Q: What is the target?

A: It is the sulfur carrier subunit of molybdopterin synthase from Planctomycetota, and the binder is a nanobody. All structures and binding effects here are computed, not measured.

Q: These are the sequences, numbered sequentially rather than by an antibody scheme.

Target: MVVQVLLFGPQARLVGSPSLPVEILEDRITAARVLATLAESVPQLAASLPASRLAVNHEFAESHTPIKPGDEVALIGMVSGG

Starting nanobody: QVQLVESGGGSVQAGGSLRLSCAASGVTGSIYAMGWFRQAPGKQREFVAAIAWKPGSTYYADSVKGRFTITRDNAKNTMYLQMDSLKPEDTAVYYCNADEGDDDGDVYDYWGQGTQVTVSS

Where is the site?

A: It spans the target's L6 to P18, strand and loop residues from R53 to F60, and the tail from E72 onward.

Q: The first candidate is Y32→R/Y59→A. Y32 in CDR1 touches target P18, while Y59 in CDR2 lies against target F8, A55, H58 and A74 and hydrogen-bonds to E72. Can this be regarded as beneficial?

A: No, it is predicted to be detrimental, and no reliable pose emerges. Two aromatic rings go at once, so neither edit alone can be blamed.

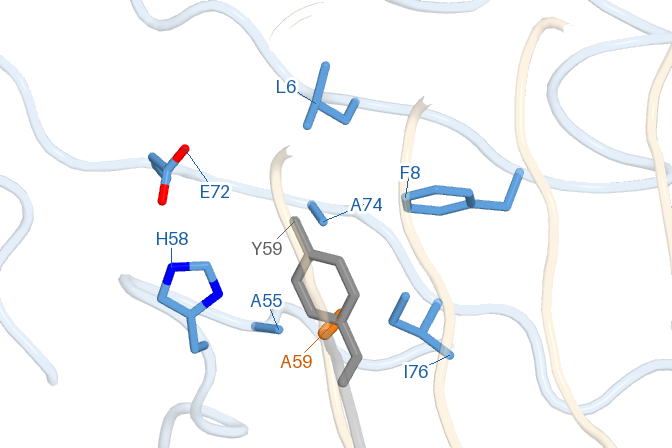
Y59→A near target F8, H58 and E72, with the old side chain gray, the new one orange and target residues blue. Here and below, any dashes link polar atoms that lie close in one sampled model; the discussion ignores those that don't recur across predictions.

Q: What is the expected outcome of Y59→H/V107→M? V107 in CDR3 meets target A12, G16 and S17.

A: Probably diminished binding, with an uncertain pose. Histidine may not match tyrosine's reach, though methionine could also be responsible.

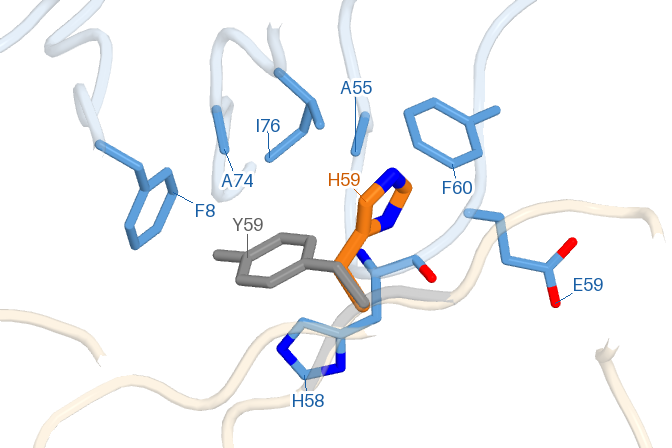
Y59→H laid onto the earlier pose, near target F8, A55 and H58.

Q: T58 in CDR2 only grazes target H58. What does T58→R do to the strength of the complex?

A: Nothing notable is predicted. Arginine stays just as peripheral, apparently finding no partner for its charge.

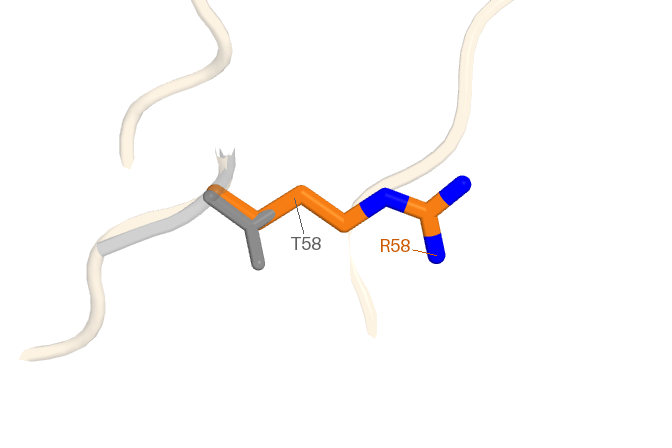
T58→R, with no target residue close enough to draw.

Q: D109 in CDR3 contacts target G9 and forms a salt bridge with R13. Is D109→G worth synthesizing for tighter binding?

A: Probably not; predicted binding looks unchanged. Glycine only brushes R13, so the salt bridge seems dispensable in this design.

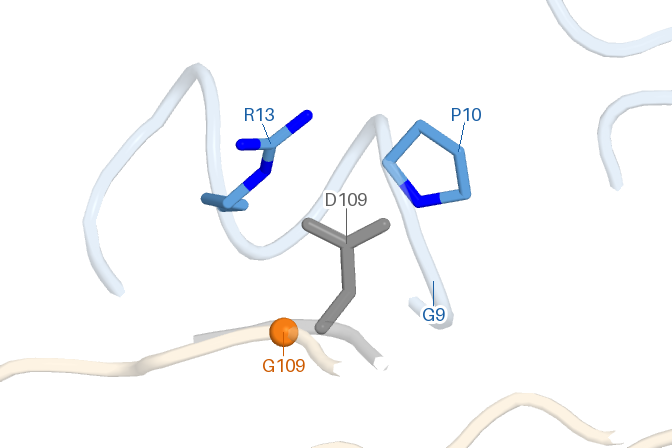
D109→G near target G9, P10 and R13.

Q: A52 in CDR2 rests on target F8. What is the impact of A52→V/T58→Y?

A: Predicted binding strength is unaffected. V52 still meets F8 and Y58 stays marginal, so the added bulk gains no new partner.

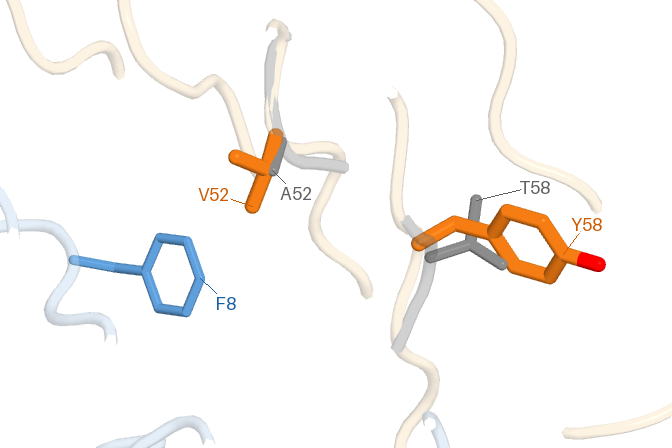
A52→V/T58→Y, with target F8.

Q: Can Y59→V alone, replacing the ring beside target F8 and H58, be regarded as beneficial?

A: No, it is modelled as detrimental, with no dependable pose. Valine is hydrophobic, but probably too short to fill the space, and it cannot hydrogen-bond to target E72.

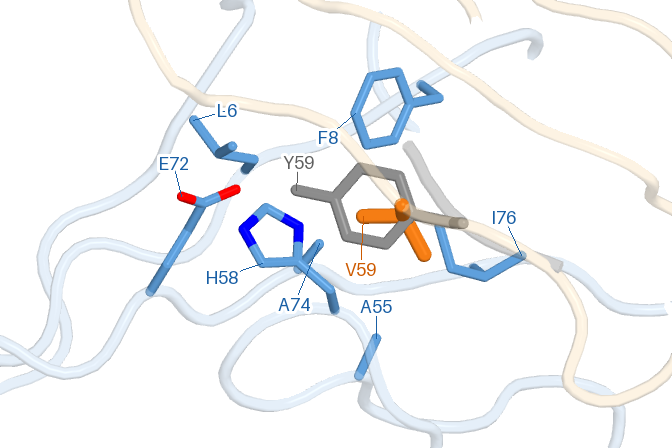
Y59→V near target F8, H58 and E72.

Q: In CDR3, D99 touches target F8 and hydrogen-bonds to the backbone of G9, while G101 has no lasting contact. What is expected of D99→G/G101→E?

A: Probably much improved binding, making this the current lead. G99 loses its contacts, but E101 reaches target P18, Y32 gains target A12, and A50 gains target F8. Removing a charge beside F8 may let the surfaces settle closer, though the edits' contributions cannot be separated.

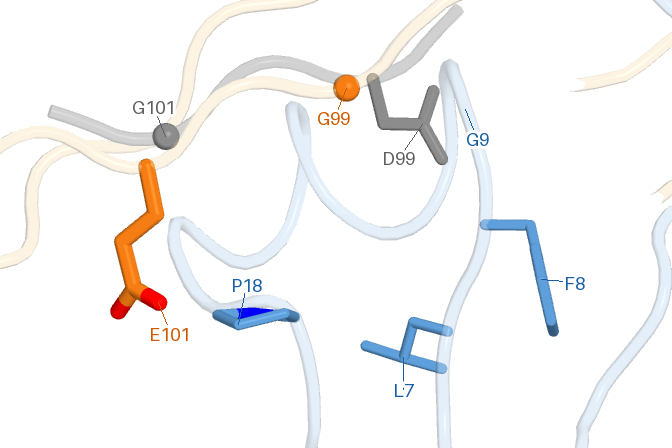
D99→G/G101→E near target F8, G9 and P18.

Q: Y32 now lies on target A12 and P18. What does Y32→F do to the complex?

A: It is predicted to strengthen it, and is carried forward. F32 keeps both contacts and adds target F8, while N97 gains target P10. This nonpolar patch likely prefers a ring with no hydroxyl to bury.

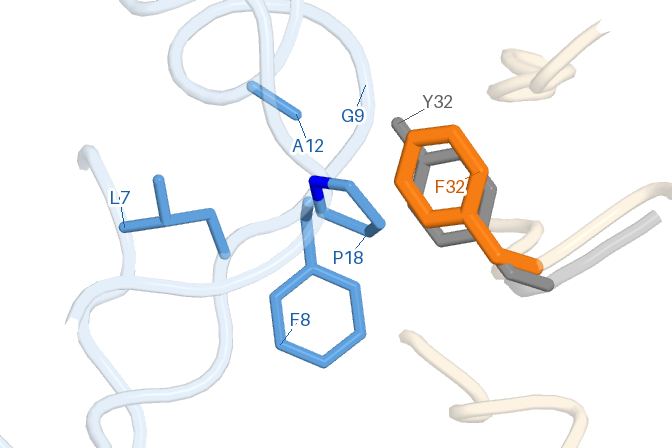
Y32→F near target F8, A12 and P18.

Q: In the current lead, A52 scarcely reaches target F8. Is A52→R worth synthesizing?

A: Yes, predictions say it is likely worth it, and it joins the lead. R52 lies along target L6 and F8 and hydrogen-bonds to the backbones of L7 and P18. Its long stem and polar tip plausibly supply what valine could not.

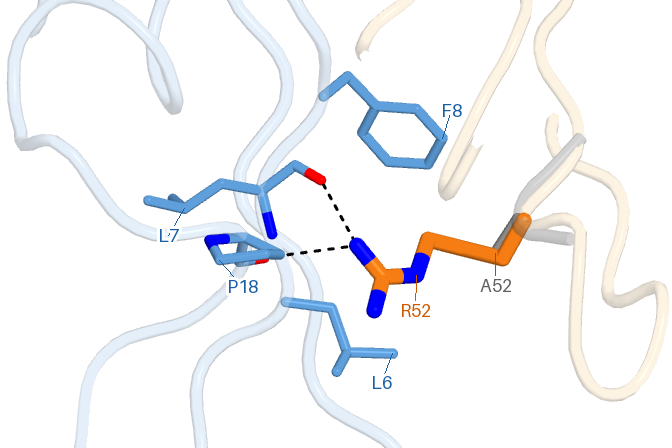
A52→R near target L6, L7, F8 and P18.

Q: K54 in CDR2 makes no persistent contact. What is the impact of K54→E?

A: Computed binding strength is unaffected, so lysine stays. Glutamate also remains clear of the target, which probably explains why reversing the charge matters little.

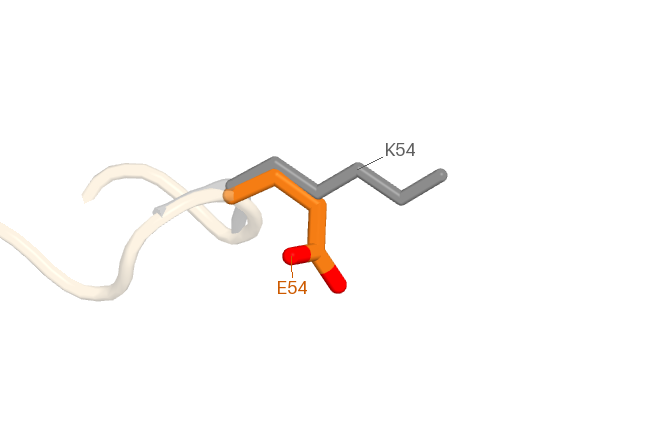
K54→E, with no target residue within drawing range.

Q: D109 now sits against target G9, P10 and R13. Can D109→G be regarded as beneficial in this lead?

A: No, it is predicted to be severely detrimental, leaving no trustworthy pose. The same edit was neutral earlier. Perhaps, with D99's hydrogen bond to target G9 gone, the binder depends more on D109 to hold this helix.

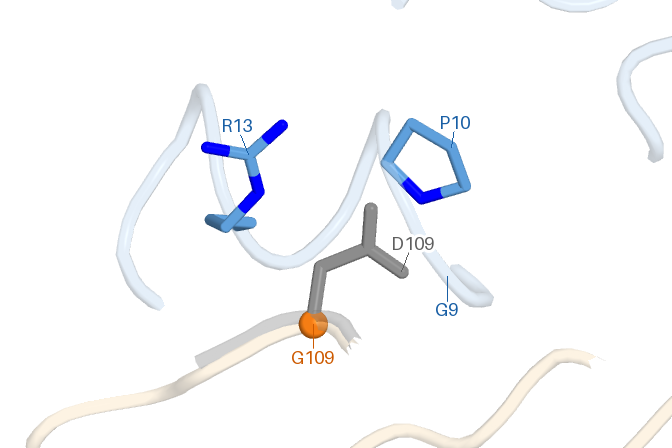
D109→G beside target G9, P10 and R13.

Q: In CDR2, A50 touches target F8, and S57 hydrogen-bonds to target H58 and E72. What is the expected outcome of A50→G/S57→R?

A: Probably greatly diminished binding. R57 forms a salt bridge with E72, but G50 nearly loses F8. Although W111 gains target P10, F32 leaves F8, and F37 and R45 lose their packing and backbone hydrogen bond, respectively, with target S80. The new charge pair apparently cannot offset these losses.

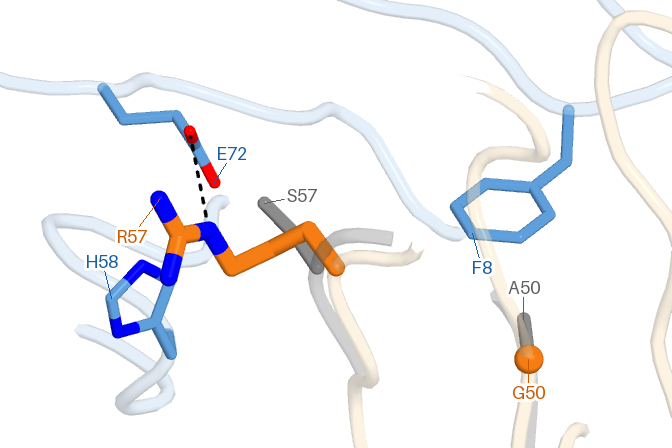
A50→G/S57→R near target F8, H58 and E72.

Q: P55 in CDR2 skims target E72, as T58 does target H58. What does P55→T/T58→A do to the complex?

A: It strengthens it in the model, and both edits are kept. T55 has no stable contact and A58 remains marginal. W111 gains target P10, while R52 loses its hydrogen bond to target P18. These contacts do not clearly explain the gain.

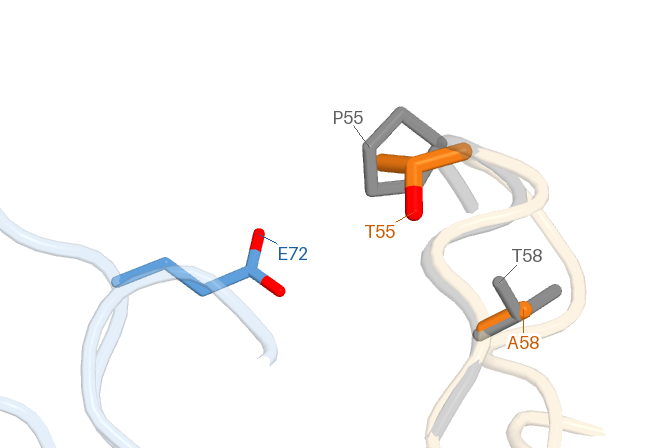
P55→T/T58→A, with target E72.

Q: A58 is at the edge, and D109 touches target G9 and P10 and pairs with R13. Is A58→L/D109→L worth synthesizing?

A: No, it is expected to bind far worse. L58 stays peripheral and L109 keeps only P10. N97 and W111 lose target P10, and Q44 loses target V79. Since position 58 tolerated bulky residues earlier, losing the aspartate is the likelier cause.

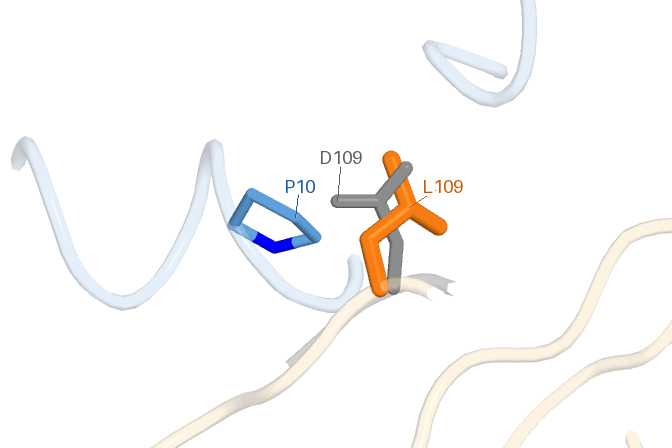
D109→L near target P10, with the old binder laid onto the new pose.

Q: Y59 now contacts target I76 besides its original partners. What is the impact of Y59→D?

A: Predicted binding strength decreases sharply. D59 merely grazes target S17, and F47, Q44 and S57 lose contacts too. A short acid probably suits neither the hydrophobic surface nor nearby target E72.

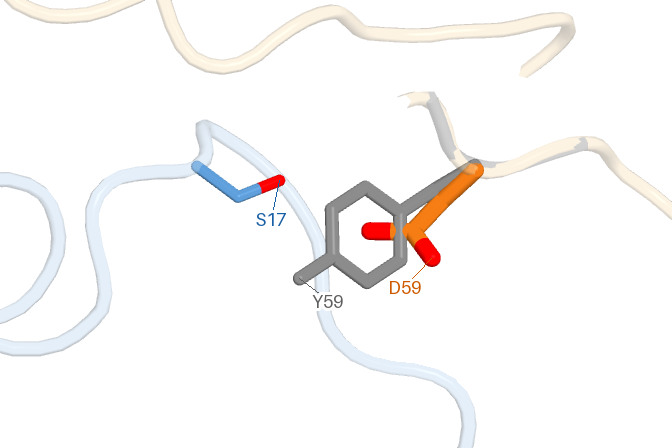
Y59→D near target S17, with the old binder laid onto the new pose.

Q: Can Y59→P, at that same spot, be regarded as beneficial?

A: No, it is computed to be detrimental. Proline retains only target F8 and I76, and S57 loses target H58. R52 regains its bond to target P18 but leaves F8. Proline likely covers too little surface and may distort the backbone.

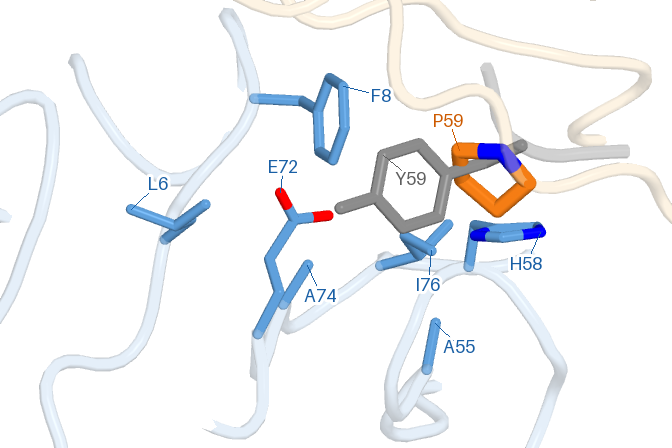
Y59→P near target F8, H58 and I76.

Q: R52 rests on target L6 and F8 and bonds to L7's backbone, while Y59 spans target F8 to E72. What is expected of R52→L/Y59→L?

A: Probably much weaker binding, in a different pose. L52 moves to target A55, H58, E59, F60 and I76, and L59 to target R53, F60 and M78. Leucine side chains cannot hydrogen-bond, which may leave the binder less precisely positioned.

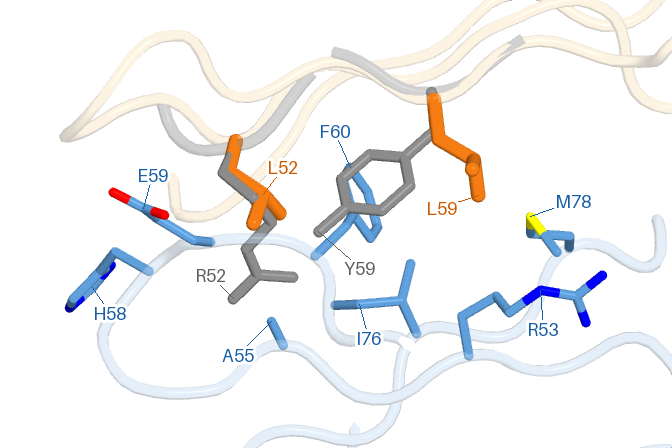
R52→L/Y59→L near target R53, F60 and I76, with the old binder laid onto the new pose.

Q: Which design comes out best?

A: The one carrying Y32→F/A52→R/P55→T/T58→A/D99→G/G101→E. It is predicted to bind far better than the start, with a confidently modelled interface.

Final nanobody: QVQLVESGGGSVQAGGSLRLSCAASGVTGSIFAMGWFRQAPGKQREFVAAIRWKTGSAYYADSVKGRFTITRDNAKNTMYLQMDSLKPEDTAVYYCNAGEEDDDGDVYDYWGQGTQVTVSS

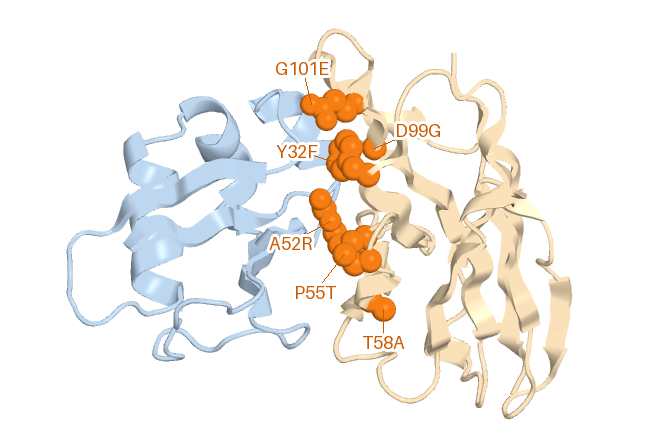
The final complex, with the target pale blue, the binder pale orange and changed side chains as orange spheres.

Q: What does this target want from a binder?

A: The predictions favor surrounding target F8 with the binder's F32, A33, A50, R52 and Y59. Position 32 suits a nonpolar ring, and 52 a long side chain that donates hydrogen bonds to the target's backbone. Position 59 favors tyrosine, which combines broad packing with a hydrogen bond to target E72; every candidate replacing it fares worse.

In CDR3, they favor G99 with E101 and, once those are present, aspartate at 109 facing target R13. The framework contacts go untested by edits: F47 lies on target F60, I76 and M78, R45 bonds to target S80, and D62 and K65 pair with target R53 and E59.

The predictions discourage shrinking A50 while enlarging S57, or trading the polar groups at 52, 59 and 109 for leucine. Added charge or bulk at 58 and charge reversal at 54 offer little, and an edit tolerated in one design may be costly in a later one.